# Side-chain changes at a minibinder interface

The target is a peptidase C-terminal archaeal/bacterial domain-containing protein from Nitrososphaerota, possibly a single domain of it.

Target sequence: MSDRDSGNKETRPFTLNSTSDLKLKLRITARADLRYVVLAWYLYEVGSTTSFKTGSINEELGAVEFYLTAIPAGNWYISVLAANCNWRLIHAGRL

Starting binder: SEFQEAFEAIKERAKFDPVNAEIGLKALYKVLKAYLKDNPEPDEEIEKLLKEVKKLLKEIRAMQQ

The predicted pose of the binder on its target:
């Protein structure tokens, strides 16, 4: 939603009807030196307190993609932790 | 600072997802170290935050024993 700061923000949930491979695509714009940018993401099943997959960027900006394999059927969302950047989730779903 | 805000968010996540909160915490740790190296003038806020980050990392790792 917001194109400003970022802290912890969650995507709208999305549904998988079967075990699926997913793409997570973000657009990341630095608000400071690239080396001071923090972004991590966490894939949660709705109702779960333990993320199923997680990742982070390492000195990357712009359109950044993560590919996730074998995600079970269910309702899912992405939670994002960020500092010194703006981000937007462009795509989170099946390939 | 945004570093402090990120740390607070990590602490909240660690209450329910400590193992995975470590991913963001390690990323923050790396960035804080780079910041202090780049800025030789003492920065009390960042130095204090780095200590808190290291403490939380130790606490999270202790939970996994």
């Amino acid at each position: 939603m917001s194109d400003r700061d970022s802290g912890n923000k969650e995507t709208r949930p999305f549904t998988l009807n079967s075990t699926s491979d997913l793409k997570l695509k973000l657009r990341i714009t630095a608000r400071a030196d690239l080396r001071y940018v923090v972004l991590a993401w966490y894939l949660y099943e709705v109702g779960s307190t333990t993320s199923f997959k997680t990742g982070s960027i390492n000195e990357e900006l712009g359109a950044v993609e993560f590919y996730l394999t074998a995600i079970p059927a269910g309702n899912w969302y992405i939670s994002v932790l960020a500092a010194n950047c703006n981000w937007r989730l462009i795509h989170a779903g099946r390939l | 600072s945004e570093f402090q805000e990120a740390f607070e968010a990590i602490k909240e996540r660690a209450k329910f997802d400590p193992v995975n909160a470590e991913i963001g915490l390690k990323a923050l740790y790396k960035v804080l170290k780079a910041y202090l190296k780049d800025n030789p003038e003492p920065d009390e806020e960042i130095e204090k935050l780095l200590k808190e980050v290291k403490k939380l990392l130790k606490e999270i790792r202790a939970m996994q024993q």

All structures and outcomes here come from computational prediction, and none has been measured.

## Helix 1 and neighbouring sites on helix 2

The first variant changes A to S at position 9, A to N at 21 and L to E at 28. The modelled interaction gets much weaker than in the parent, the best design so far. Binder N21 gains a hydrogen bond to target Y42, but binder R13 and D17 lose theirs to target Y44. Binder E28 also places a charge near nonpolar target V38, which may be costly.

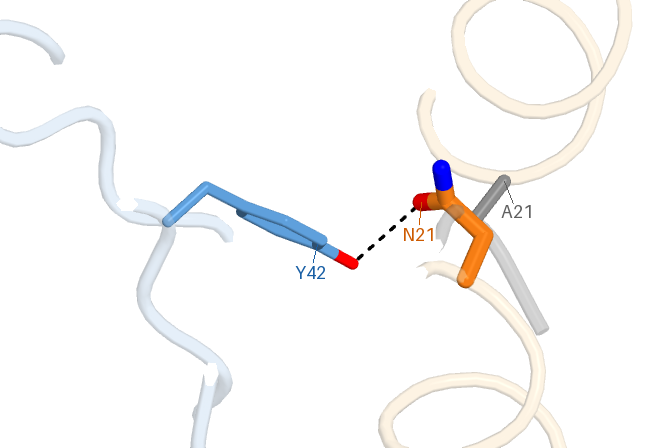
A to N at position 21 beside target Y42, with the old side chain gray, the new one orange and target residues blue. These views use one predicted model apiece and draw its polar contacts as dashes; the text follows the consensus of the predictions, so the two can differ.

Changing A to E at position 9 and Y to F at 35 is expected to hurt. Binder E9 rests against target L81, and binder F35 still meets target Y36. Packing against target Y44 and N84 is lost elsewhere, though neither change can be singled out.

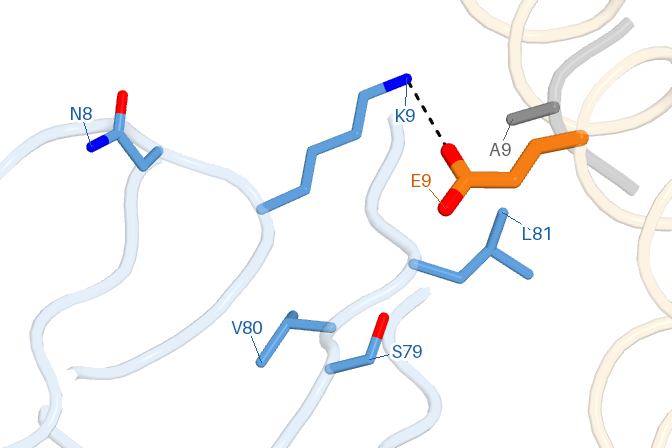
A to E at position 9, near target N8, S79 and L81.

Alone, R to K at position 13 is predicted to diminish binding. Lysine keeps arginine's contacts with target Y42, Y44 and S79, but binder F16 and D17 each lose an interaction with Y44. Preserving the charge apparently does not preserve the surrounding fit.

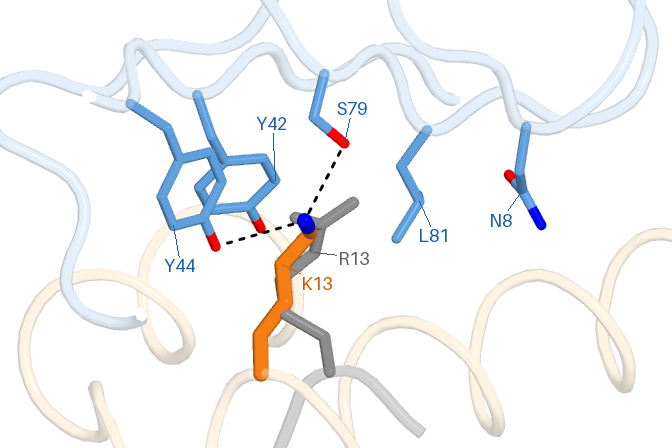
R to K at position 13, near target Y42, Y44 and S79.

## Helix 2 and the surface around target Y36 and V38

Together, F to Q at position 16, V to F at 31 and A to V at 34 are predicted to be very harmful. In the parent, binder F16 lies against target Y44 and T49, and binder V31 against target Y36 and V38. The variant cannot be placed reliably, so crowding by the larger helix 2 side chains is only a possibility.

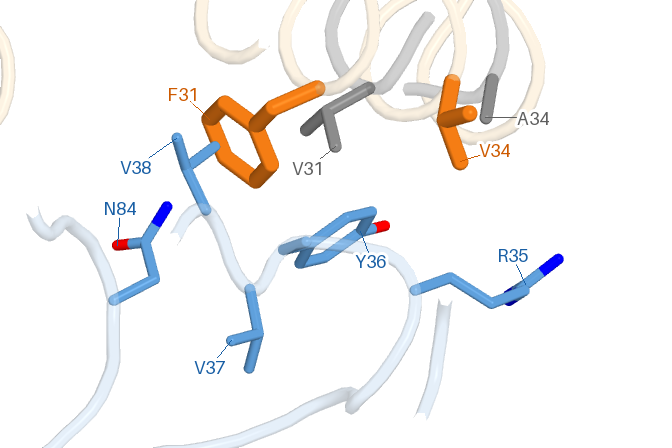
V to F at position 31 and A to V at 34, near target R35, Y36 and V38.

With N to D at position 20 and L to M at 28, predicted binding falls sharply. The parent's N20 hydrogen-bonds to the side chain and backbone of target S51. Aspartate lacks the amide's donor and adds a charge, which may matter, but no dependable complex emerges.

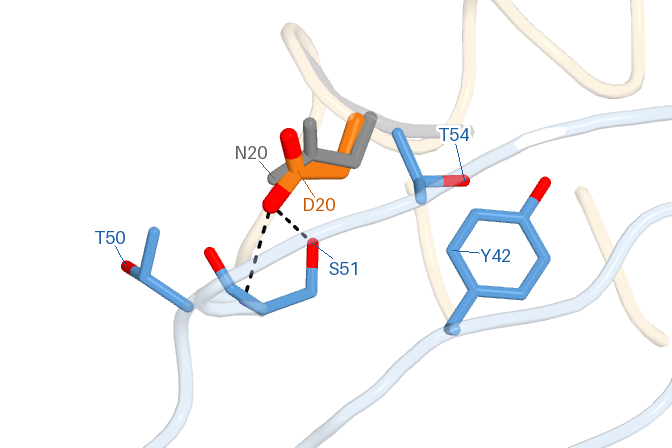
N to D at position 20, near target Y42, S51 and T54.

Changing I to M at position 23 and V to W at 31 is expected to hurt badly. The parent's I23 contacts target T54, while the variant's placement is uncertain. This second large ring at binder position 31 again suggests limited room beside target Y36 and V38.

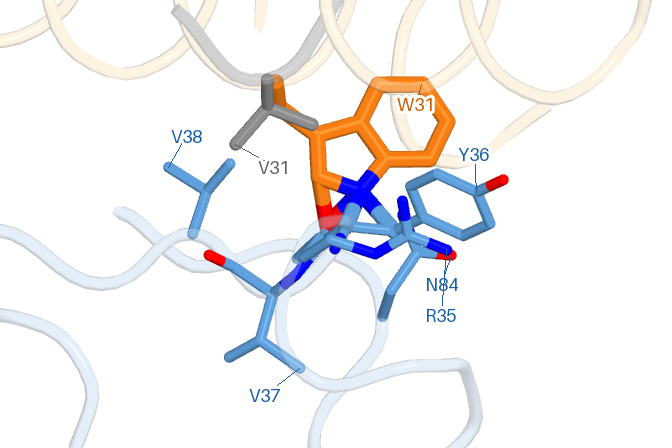
V to W at position 31, near target Y36 and V38.

A single change, L to Y at position 28, greatly weakens the modelled interaction. Binder L28 only grazes target V38, yet tyrosine leaves no trustworthy binding arrangement. Its bulk may disturb either the interface or the binder's own helix packing.

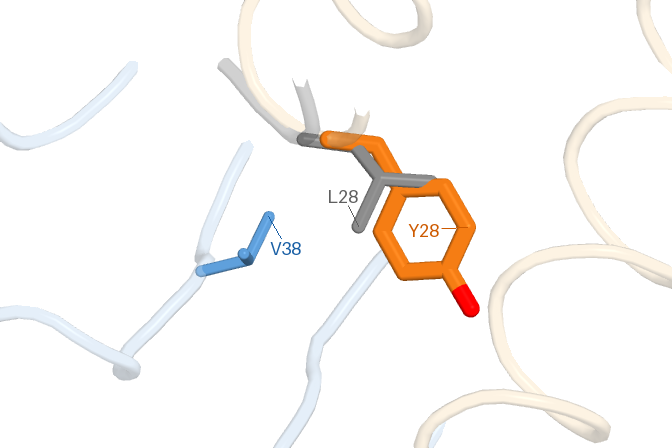
L to Y at position 28, beside target V38.

On helix 1, F to W at position 3 is predicted to be harmless, with binding about unchanged. Phenylalanine just brushes target Y36 and N84, whereas tryptophan leans on Y36 and hydrogen-bonds to its backbone. These added contacts bring no evident advantage, and the parent is kept.

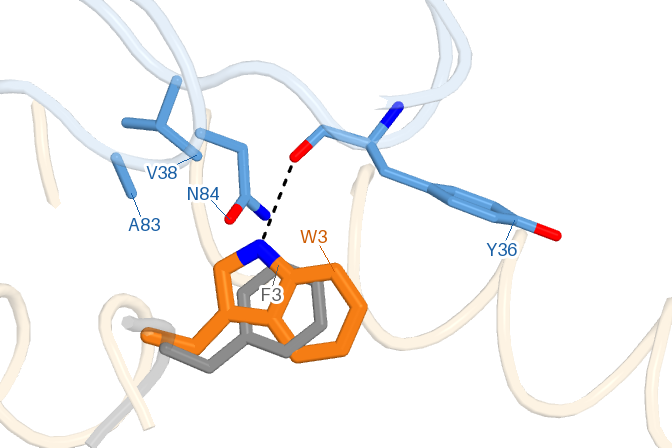
F to W at position 3, near target Y36 and N84.

Pairing K to P at position 30 with A to Y at 34 is predicted to diminish binding greatly. The hydrogen bond from binder K30 to target N58 disappears, neither new residue holds a target contact, and hydrogen bonds to target S51 are lost. Proline has no backbone NH and may distort helix 2.

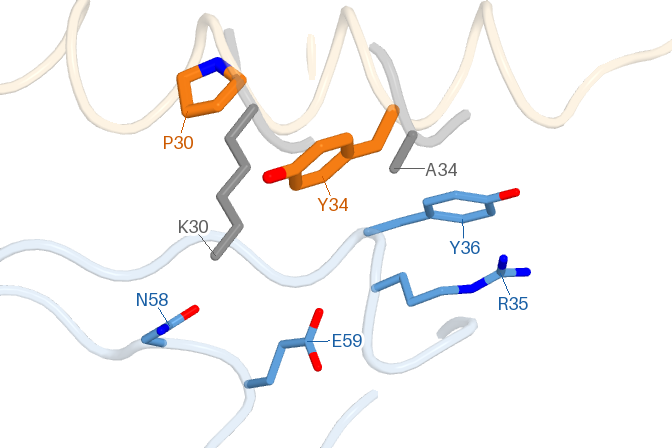
K to P at position 30 and A to Y at 34, near target R35, Y36, N58 and E59.

With A to K at position 9, V to G at 31 and E to A at 45, the modelled interaction gets stronger. Binder K9 packs against target N8 and L81, which alanine hardly reaches. Binder G31 gives up valine's packing, and position 45, on helix 3, has no stable target contact before or after. Binder K30 gains a salt bridge to target E59, and binder N20 a hydrogen bond to target T54. Less bulk may let helix 2 settle differently, but the individual contributions are unresolved. This variant becomes the parent.

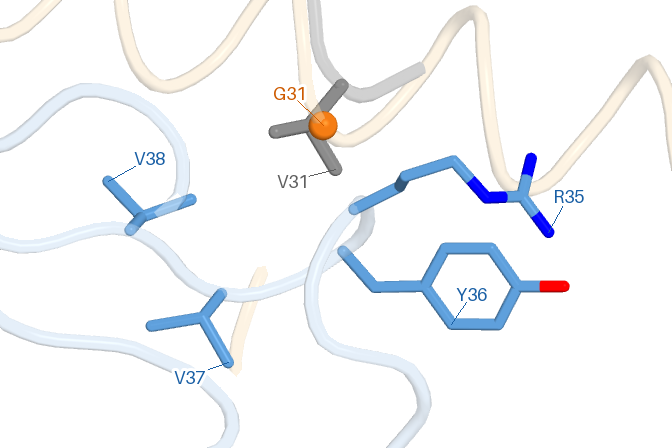
V to G at position 31, near target R35, Y36 and V38.

## The target strands carrying L81 and V38

Changing E to K at position 5, K back to A at 9 and F to H at 16 is predicted to be harmful. Binder position 5 stays marginal to target N8. Binder A9 loses the packing against target L81, and binder H16 only skims target T49, so reduced nonpolar contact is a plausible cause.

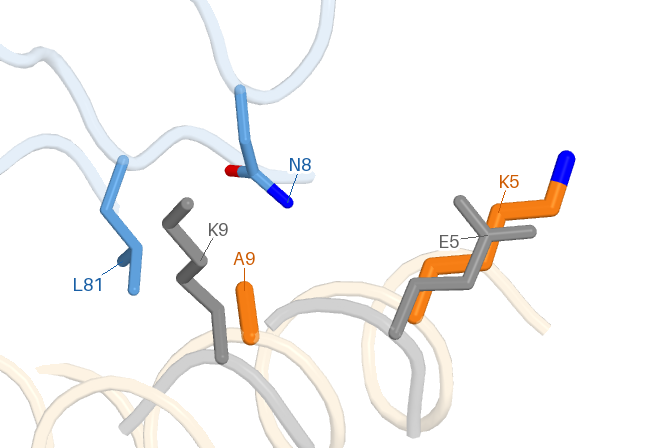
K to A at position 9 and E to K at 5, near target N8 and L81.

The modelled interaction becomes far weaker with F to V at position 16, A to E at 27 and L to R at 28. The parent's A27 and L28 sit lightly against target V38, where charged side chains may fit poorly. No reliable structure supports a firmer explanation.

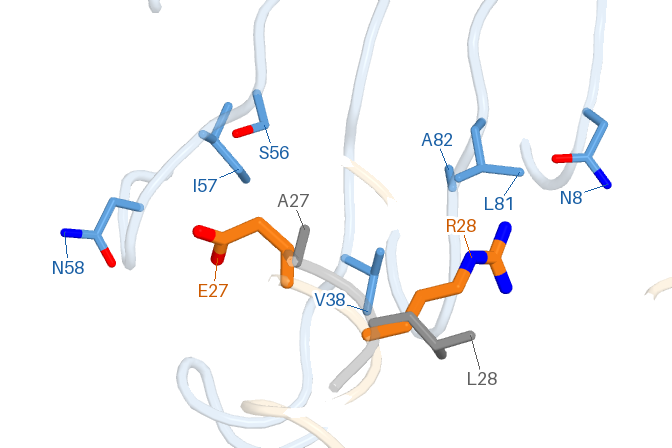
L to R at position 28 and A to E at 27, laid onto the parent's pose near target V38 and S56.

By itself, A to V at position 6 is predicted to boost binding. Alanine contacts target L81, while valine extends across L81, A82 and A83, probably filling space over this hydrophobic stretch. Although some contacts elsewhere are lost, binder F3 now packs against target V38. The change is carried forward.

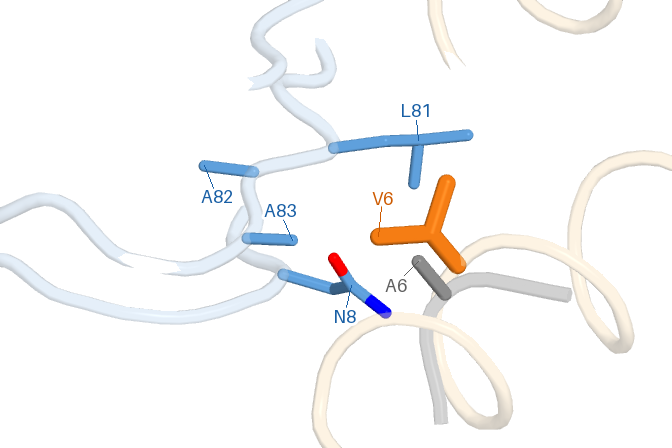
A to V at position 6, near target L81, A82 and A83.

## Polar contacts along helices 1 and 2

Combining N to D at position 20, A to W at 34 and N to I at loop position 39 is expected to hurt severely. Binder W34 adds a hydrogen bond to target E59, while binder I39 loses a faint contact with target Y36. Binder D20 keeps the hydrogen bond to the side chain of target S51 but loses the backbone one. Both D20 variants fare badly, suggesting a preference for the neutral amide, though neither isolates it.

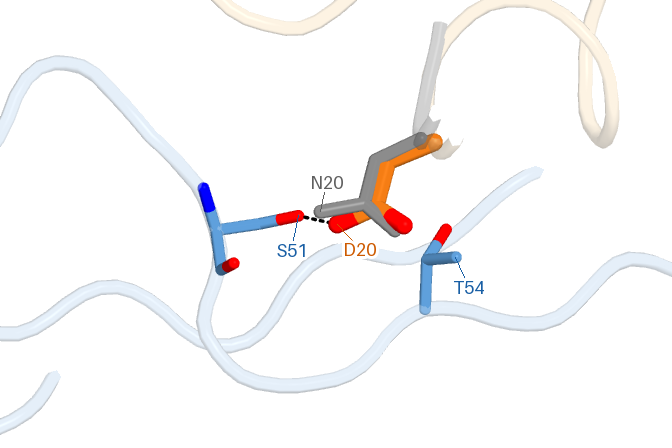
N to D at position 20, beside target S51 and T54.

Predicted binding weakens with K to Y at position 9 and D to Y at 38. Binder Y9 retains contact with target L81 and hydrogen-bonds to target S79. Binder Y38 lies against target R35 and Y36, but forfeits aspartate's salt bridge to R35 and hydrogen bond to Y36. Packing may be a poor substitute for that polar pairing.

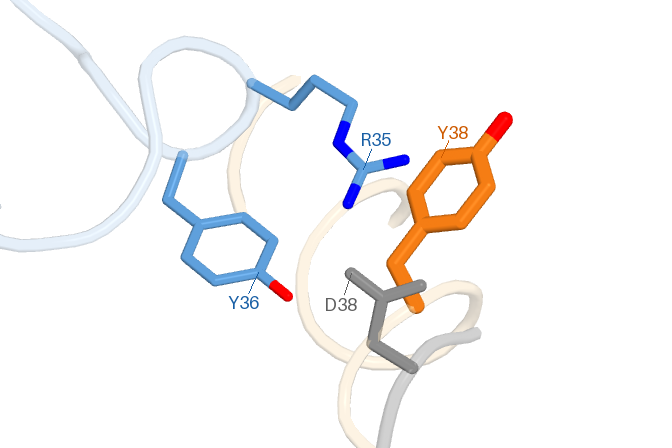
D to Y at position 38, beside target R35 and Y36.

Changing F to V at position 3 and R to Q at 13 is expected to help. Binder V3 gives up the packing against target V38. Binder Q13 loses arginine's contacts with target S79 and L81 but hydrogen-bonds to both target Y42 and Y44, and binder N20 regains its hydrogen bond to target T54. The shorter, neutral amide may suit the tyrosine pair, although the change at position 3 could also contribute. Both are kept.

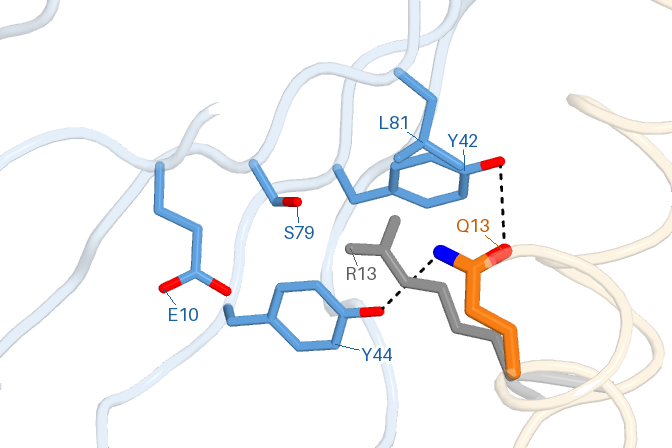
R to Q at position 13, near target Y42, Y44, S79 and L81.

## The whole interface

This last variant is the best overall, differing from the start at V3, V6, K9, Q13, G31 and A45. Its interface is modelled with confidence, and its predicted binding is far stronger than the starting binder's.

Final binder: SEVQEVFEKIKEQAKFDPVNAEIGLKALYKGLKAYLKDNPEPDEAIEKLLKEVKKLLKEIRAMQQ

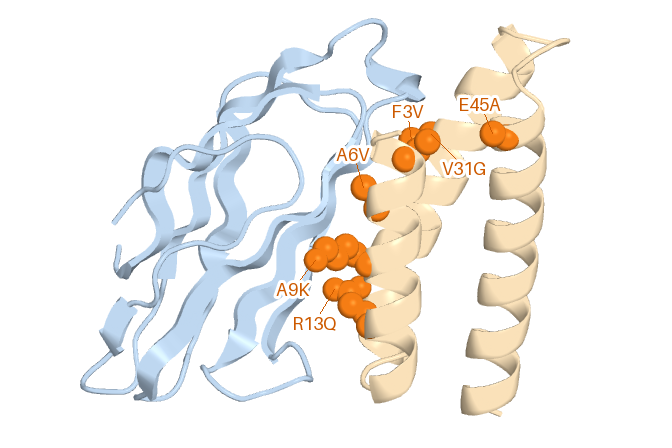
The final complex, with the target pale blue, the binder pale orange and side chains that differ from the start as orange spheres.

On binder helix 1, the predictions favor a compact hydrophobic residue at position 6, where valine is the only gain traced to a single change. It covers target L81 together with binder I10 and the long side chain of K9. In the middle of the interface, they favor neutral amides at binder positions 13 and 20, facing target Y42, Y44, S51 and T54, while binder F16 and D17 hold the target's T49 to S51 loop.

Further along helix 2, the favored pattern is leucine at 28 against target V38, lysine at 30 opposite target E59, little bulk at 31, tyrosine at 35 against target Y36 and aspartate at 38 opposite target R35.

The predictions argue most directly against tyrosine at binder position 28 and lysine at 13. Less certainly, because these changes come in combinations, they disfavor charge at 28, large rings at 31 or 34, aspartate at 20, proline at 30 and loss of the acid at 38.